A glutamate on a helix of the target, a DUF4440 domain-containing protein from Actinomycetes, lay where all three CDR loops of the starting nanobody met. Around it were a hydrophobic patch, a serine-rich loop and several arginines.

Target sequence: MADDGTEAELIALAAAWAEAIVANDAARIAAFVTEDWVLVSESGVSPGHEFLAMVGSAELTHSAMTAVGETRVRVWGDTAVLTARITNTAHYRGRRFDADEWTTDVFVRRDGRWRCAVSHYSRADDRALGPTSSLRGDVAATSAGLLSPERPRRPP

Starting nanobody: QVQLQESGGGLVQAGGSLRLSCTASGRISSLKTAGWFRQAPGKEREFVATVMRLFGMRDYADSVKGRFTISRDNAKNTVYLQMNSLKPEDTAVYYCAATDDYPTRAPEEYDYWGQGTQVTVSS

Predicted structure:
């Protein structure tokens, strides 16, 4: 049963996870992910503990993380997939990095708790950026609580 | 063990473009960081750009930001440097570098190096 209660729970969880990231609290972030969490981007697959270690050492910080538009939620028993467009601002060793990405997070339910096992990031449409661009973000960011009210369609 | 080979260097007029490629014999996709350094005659090797596996973060020296773009194609085991709006000051030997860590911009933190490719930008 993919009811409104489970979807609302997952959306609230994703918002709390974003708040933990902007708080730069590695222990709080770790509560939202599995021990074997992996991060996937165009550059490869990274163990989640690499990210958590950088947060814990303060080498990597986030100052903003904001959902753009709706979050799509699909639930199949104890597995759920959340897809959202997220902008964020990060600093790595003092250097600023802005991102605007389609994020897909795979959650598993274990012992009554949902935790993310896989996060996949794909840069939002960058065809207009040209060959000299890196990912640019000057989107003023707030840690959004819940999703945008617009949910026109699910992907196939 | 990783061996790196650069290509794509050459002579180009100011304002022109070149694309450098760095192909690895080992699995560059398993390495955390890949990038480019350059060395002009009589100068120290300097950082140009890197791409990191974590989040695909890209870092650029101020002197090339907005003109150069680094990218990584793990399927082709290759790292690219697209160089646009080239200036005579960009003349140098360009070196591909990689390491299984998330380094600073310091060349001594990189474990694997290519042989270099000459880029010459004429006025």
């Amino acid at each position: 049963m993919a009811d409104d209660g489970t979807e609302a729970e997952l959306i609230a969880l994703a918002a709390a996870w974003a708040e933990a990231i902007v708080a730069n609290d590695a222990a709080r972030i770790a509560a939202f992910v599995t021990e074997d969490w992996v991060l996937v981007s165009e550059s490869g697959v990274s163990p989640g503990h690499e990210f958590l270690a950088m947060v814990g050492s303060a080498e990597l910080t986030h100052s903003a993380m904001t959902a753009v538009g709706e979050t799509r939620v699909r639930v199949w028993g104890d597995t759920a997939v959340l897809t959202a467009r997220i902008t964020n601002t990060a600093h790595y060793r003092g250097r600023r990095f802005d991102a605007d990405e389609w994020t897909t997070d795979v959650f598993v339910r274990r012992d009554g708790r949902w935790r993310c096992a896989v996060s996949h990031y794909s840069r939002a449409d960058d065809r207009a950026l040209g060959p000299t661009s890196s990912l640019r973000g000057d989107v003023a960011a707030t840690s959004a609580g819940l999703l945008s009210p617009e949910r026109p369609r699910r992907p196939p | 063990q990783v061996q790196l080979q650069e290509s794509g260097g050459g002579l180009v007029q100011a304002g022109g473009s070149l694309r450098l490629s760095c192909t690895a014999s080992g699995r560059i996709s398993s390495l955390k960081t890949a990038g480019w350094f350059r060395q002009a005659p009589g100068k120290e090797r300097e950082f140009v750009a890197t791409v990191m596996r974590l989040f695909g973060m890209r870092d650029y020296a101020d002197s090339v930001k907005g003109r150069f773009t680094i990218s990584r194609d793990n399927a082709k085991n290759t790292v690219y440097l697209q160089m646009n709006s080239l200036k005579p000051e960009d003349t140098a030997v360009y070196y591909c570098a990689a390491t299984d860590d998330y380094p600073t911009r310091a060349p001594e933190e990189y474990d694997y190096w290519g042989q270099g490719t000459q880029v010459t930008v004429s006025s």

Residues are numbered sequentially along each chain, not by an antibody scheme. Every structure and effect on binding was computed, not measured.

The first mutant carried Arg58→Tyr in the binder's CDR2, where the arginine formed a salt bridge with target Glu42 but also sat near the like charge of target Arg123. The swap was predicted to be strongly deleterious, and no reliable binding mode emerged. The attraction to Glu42 probably outweighed any repulsion from Arg123.

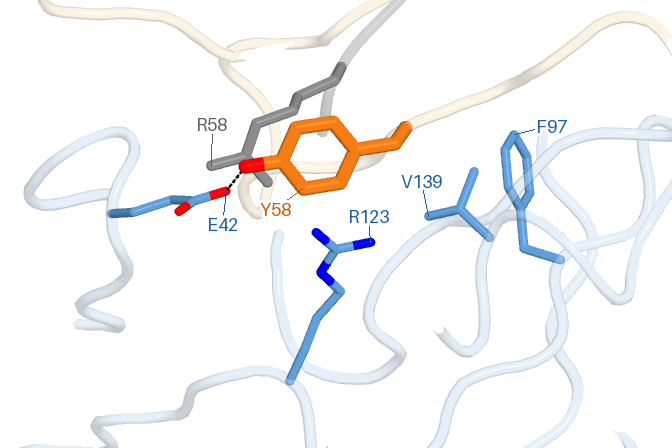
Arg58→Tyr beside target Glu42, Phe97 and Arg123, with the old side chain gray, the new one orange and target residues blue. Each close-up shows one of several predicted models, with close polar atoms joined by dashes; the discussion ignores those that don't recur across predictions.

Arg53→Ser shortened a CDR2 side chain that lay against target Gly44, hydrogen-bonded to Ser46 and the Val45 backbone, and paired with Glu50, the helix glutamate. This mutant came out behind the starting design in the prediction. Its placement was uncertain, but a short, neutral serine presumably could not span those partners.

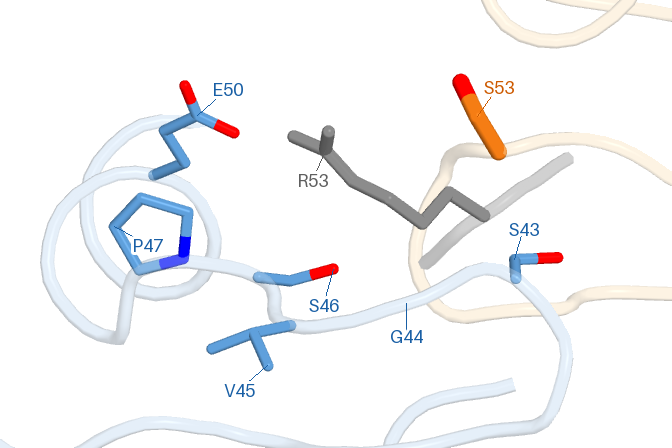
Arg53→Ser with the target stretch from Ser43 to Pro47, and Glu50.

In CDR3, Thr104→Lys replaced a residue that rested on target Arg93. The result was a large predicted loss, with no dependable model of the complex. A likely cause was the added positive charge near target Arg93 and Arg95, the second of which already had binder Arg105 close by.

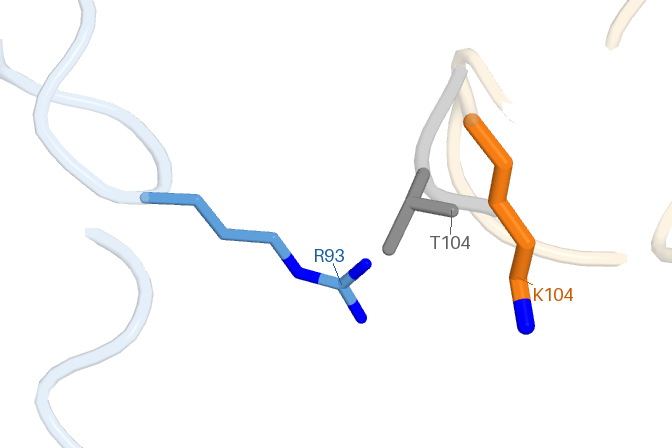
Thr104→Lys laid onto the earlier design's pose, beside target Arg93.

Leu54→Asn put an amide in CDR2 where leucine had touched the ring of target Phe51. The mutant was expected to be a much weaker binder and could not be placed with confidence. Asparagine is close to leucine in size, which suggested that its polarity was unsuited to this hydrophobic surface.

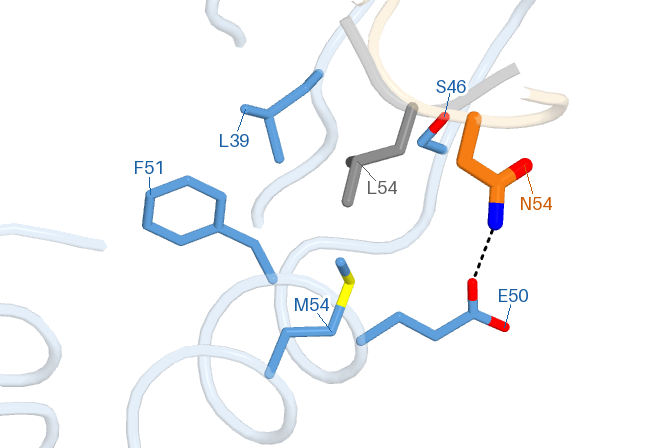
Leu54→Asn among target Leu39, Phe51 and Met54.

Arg58→Asn offered a small polar group in place of the binder arginine paired with target Glu42. It was predicted to be very harmful, and the bound arrangement was left unresolved. Tyrosine and asparagine differ greatly in shape but are both neutral, so the missing charge was the simplest explanation for both results.

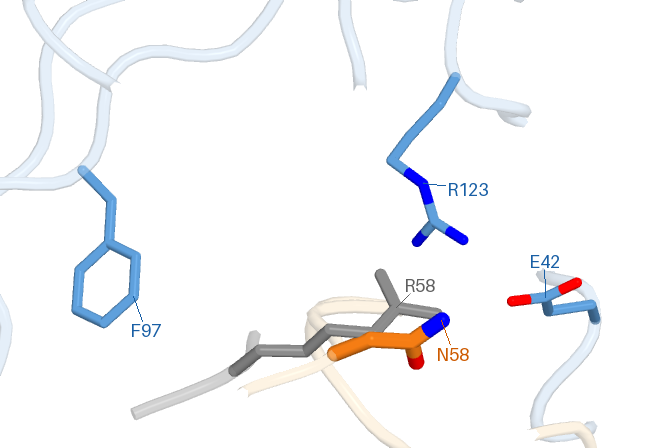
Arg58→Asn near target Glu42, Phe97 and Arg123.

Gly56→Ser added a side chain to a CDR2 residue whose backbone hydrogen-bonded to target Ser41. The swap was predicted to be beneficial, and this mutant became the current lead. Ser56 hydrogen-bonded to target Ser41 and to both the side chain and backbone of Ser43, while lying against Glu42. The binder shifted, bringing its Tyr102 against target Glu50 and breaking the bond from its framework Asn74 to the Ser43 backbone. A small hydroxyl group seemed well matched to a loop so rich in hydrogen-bond partners. Subsequent mutants all carried Ser56.

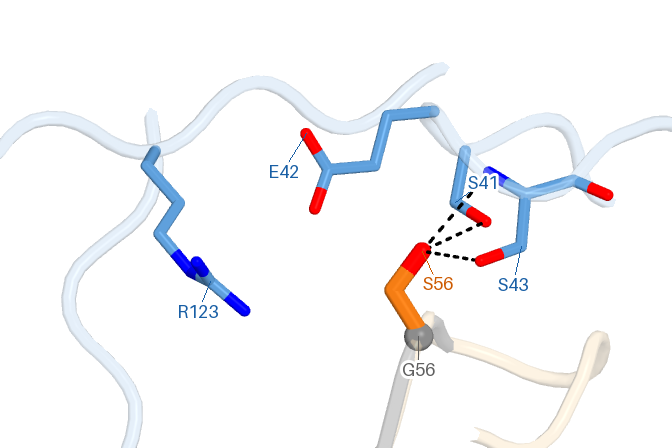
Gly56→Ser with target Ser41, Glu42, Ser43 and Arg123.

Arg53→Lys kept the charge of the binder residue that contacted target Gly44, Val45, Ser46 and Glu50 and now, through its backbone, Ser41. The mutant was expected to be a weaker binder than the current lead. Lysine retained the bonds to Ser41 and Val45 and touched Ser43, but gave up Gly44, Ser46 and the Glu50 salt bridge. Elsewhere in the binder, Asn74 regained its bond and Tyr102 no longer lay against Glu50. Charge alone was apparently insufficient, perhaps because arginine's broad guanidinium group can engage more partners at once.

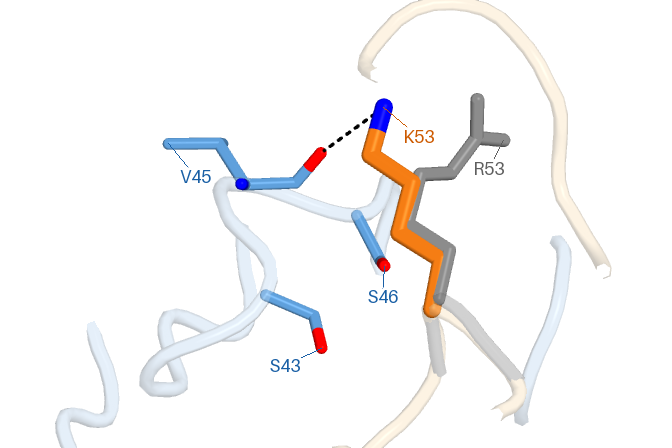
Arg53→Lys near target Ser43, Val45 and Ser46, with the old binder laid onto the new pose.

Arg53→Ser was then made in the Ser56 background, removing the same arginine from its network between target Ser41 and Glu50. The predicted loss was large. Ser53 only grazed target Ser43, and the binder moved: its Met52 went from target Tyr92 to Phe97, its Leu54 went from Phe51 to Tyr92, and its Lys32 parted from Glu50. The arginine therefore seemed to help hold its neighbors in register.

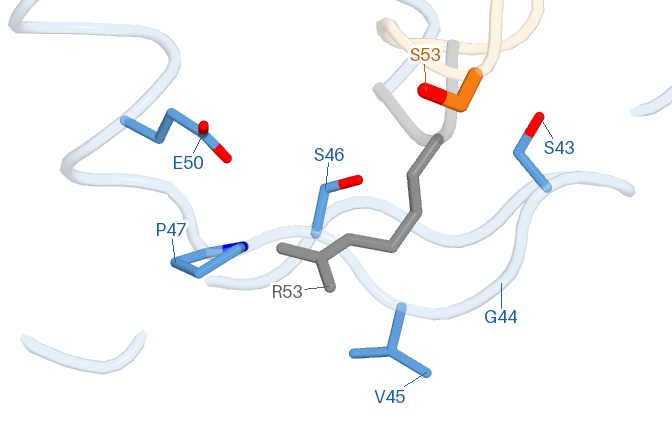
Arg53→Ser alongside target Ser43, Gly44, Val45, Ser46 and Glu50.

In CDR1, Lys32→Asn replaced the binder's other salt-bridge partner for target Glu50. This mutant came out far behind in the prediction and yielded no trustworthy pose. Asparagine is shorter and uncharged, and the result suggested that Arg53 could not compensate for the missing lysine.

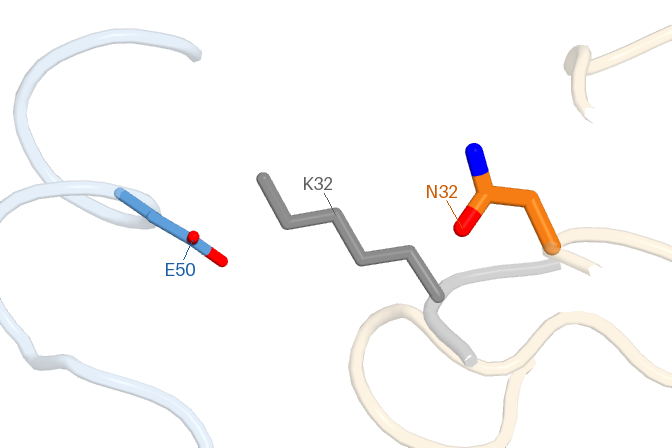
Lys32→Asn with target Glu50.

Leu54→Phe enlarged a binder side chain that, in the current lead, touched target Phe51 and Met54. It was predicted to be strongly deleterious, and its contacts could not be assigned reliably. The rigid ring may have been too bulky. Together with the asparagine mutant, this pointed to a need for both hydrophobicity and a leucine-like shape.

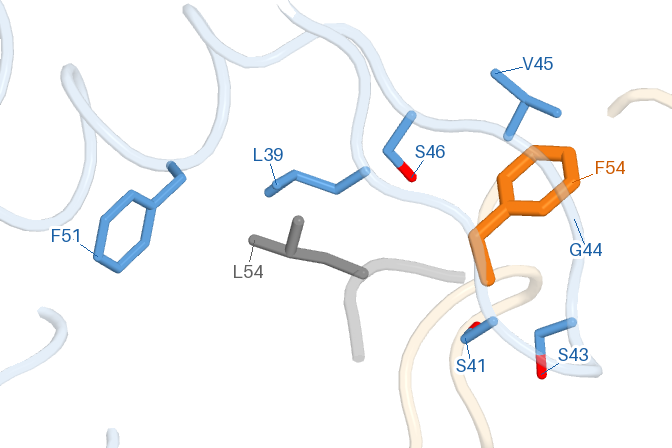
Leu54→Phe laid onto the earlier design's pose, among target residues including Leu39, Ser46 and Phe51.

Tyr102→Gly removed a CDR3 side chain that hydrogen-bonded to target Glu50 and lay across Glu50 and Met54, while the residue's backbone bonded to target Tyr92 and Arg93. A much weaker binder was expected. Of those contacts, only the backbone bond to Tyr92 survived. In the shifted pose, binder Lys32 traded target Glu50 for Glu59, and binder Arg53 lost Ser41 and Gly44. The ring had probably braced CDR3 against the helix, and glycine may also have loosened the loop.

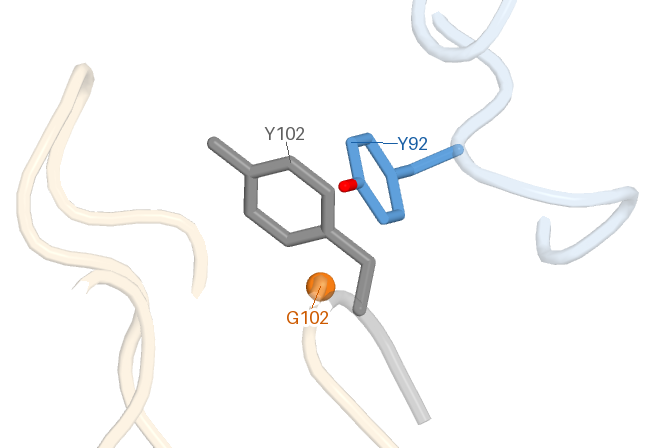
Tyr102→Gly near target Tyr92, with the old binder laid onto the new pose.

Thr104→Trp put a large aromatic group where the binder's threonine met target Arg93. The swap was predicted to be neutral and was not kept. Tryptophan lay against both Arg93 and Arg95 as the pose adjusted, with no net benefit. Since bulk was tolerated, charge became a more convincing explanation for the earlier lysine result.

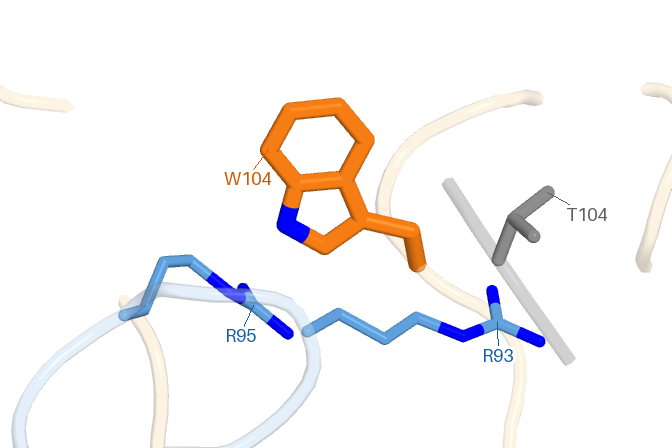
Thr104→Trp with target Arg93 and Arg95.

Pro103→Ser changed the neighboring CDR3 residue, which only brushed target Tyr92 and Arg93. It was predicted to be harmless but brought no gain, so the current lead stood. Serine made the same glancing contacts, suggesting that the loop did not depend on proline's rigid ring.

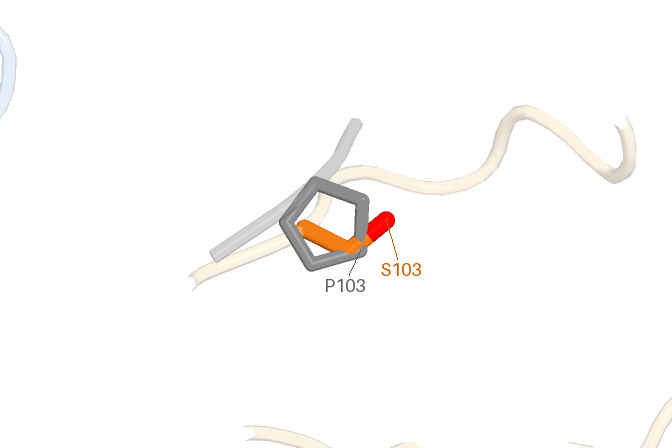
Pro103→Ser, with the old binder laid onto the new pose and no target residue close enough to draw.

Tyr102→Glu introduced an acid where the binder's tyrosine had contacted target Glu50 and Met54. The swap was predicted to be very harmful, and no convincing complex was obtained. As with glycine, the aromatic ring was gone, and repulsion from Glu50 probably added to the cost.

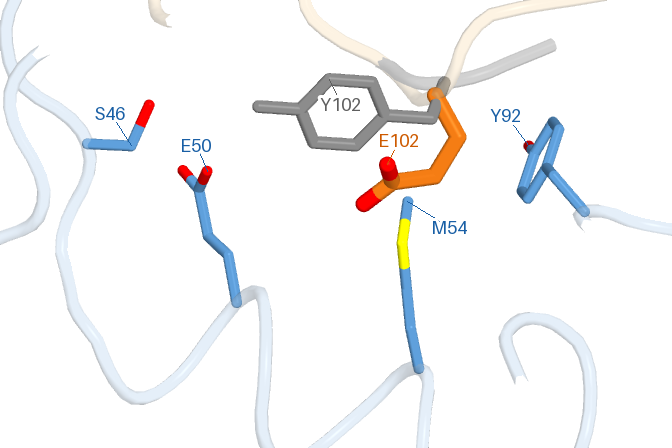
Tyr102→Glu laid onto the earlier design's pose, with target Ser46, Glu50, Met54 and Tyr92.

Pro103→Thr placed a β-branched residue at the binder position that skimmed target Tyr92 and Arg93. This mutant came out ahead in the prediction and became the current lead. Threonine itself still made little contact, but binder Glu109 gained a salt bridge with target Arg93. Because serine had made no difference, branching may have favored a CDR3 conformation that allowed this pairing, though the contacts at position 103 did not explain the gain.

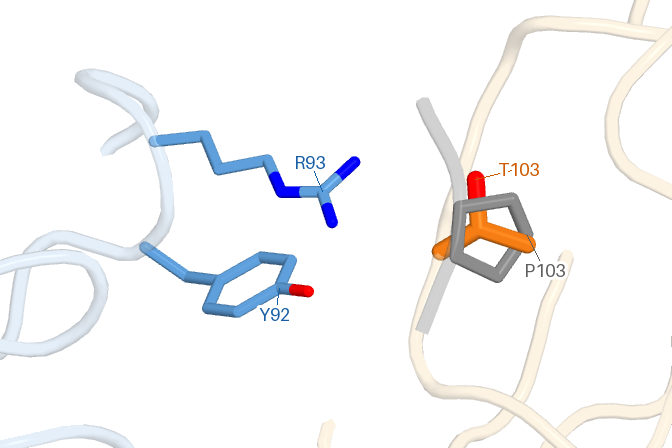
Pro103→Thr near target Tyr92 and Arg93, with the old binder laid onto the new pose.

The best design overall thus combined Gly56→Ser and Pro103→Thr. It came out far ahead of the starting nanobody in the prediction, with moderate confidence in its modelled interface.

Final nanobody: QVQLQESGGGLVQAGGSLRLSCTASGRISSLKTAGWFRQAPGKEREFVATVMRLFSMRDYADSVKGRFTISRDNAKNTVYLQMNSLKPEDTAVYYCAATDDYTTRAPEEYDYWGQGTQVTVSS

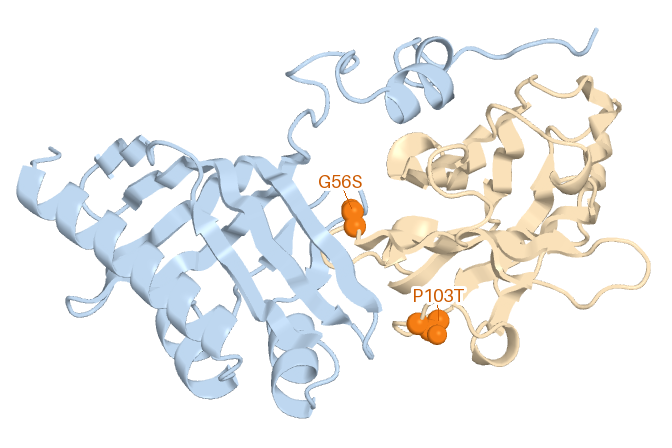
The final complex, with the target pale blue, the binder pale orange and the side chains from Gly56→Ser and Pro103→Thr as orange spheres.

The predictions favored a binder that surrounded target Glu50 with a lysine at position 32, an arginine at 53 and a tyrosine at 102. On the hydrophobic patch of target Leu39, Phe51 and Met54, they preferred a medium-sized aliphatic side chain at 54, next to binder Phe55, which was never varied. Along the target loop from Ser41 to Ser43, they favored a small hydroxyl side chain at 56 and a positive charge at 58. Near target Arg93 and Arg95, they favored threonine at 103, with binder Glu109 supplying a countercharge, and accepted either a small or a large uncharged residue at 104. The changes to avoid, by these predictions, were removing the charge at binder position 32 or 58, replacing Arg53 even with lysine, making 54 polar or bulkier, losing the ring at 102, and adding a positive charge at 104.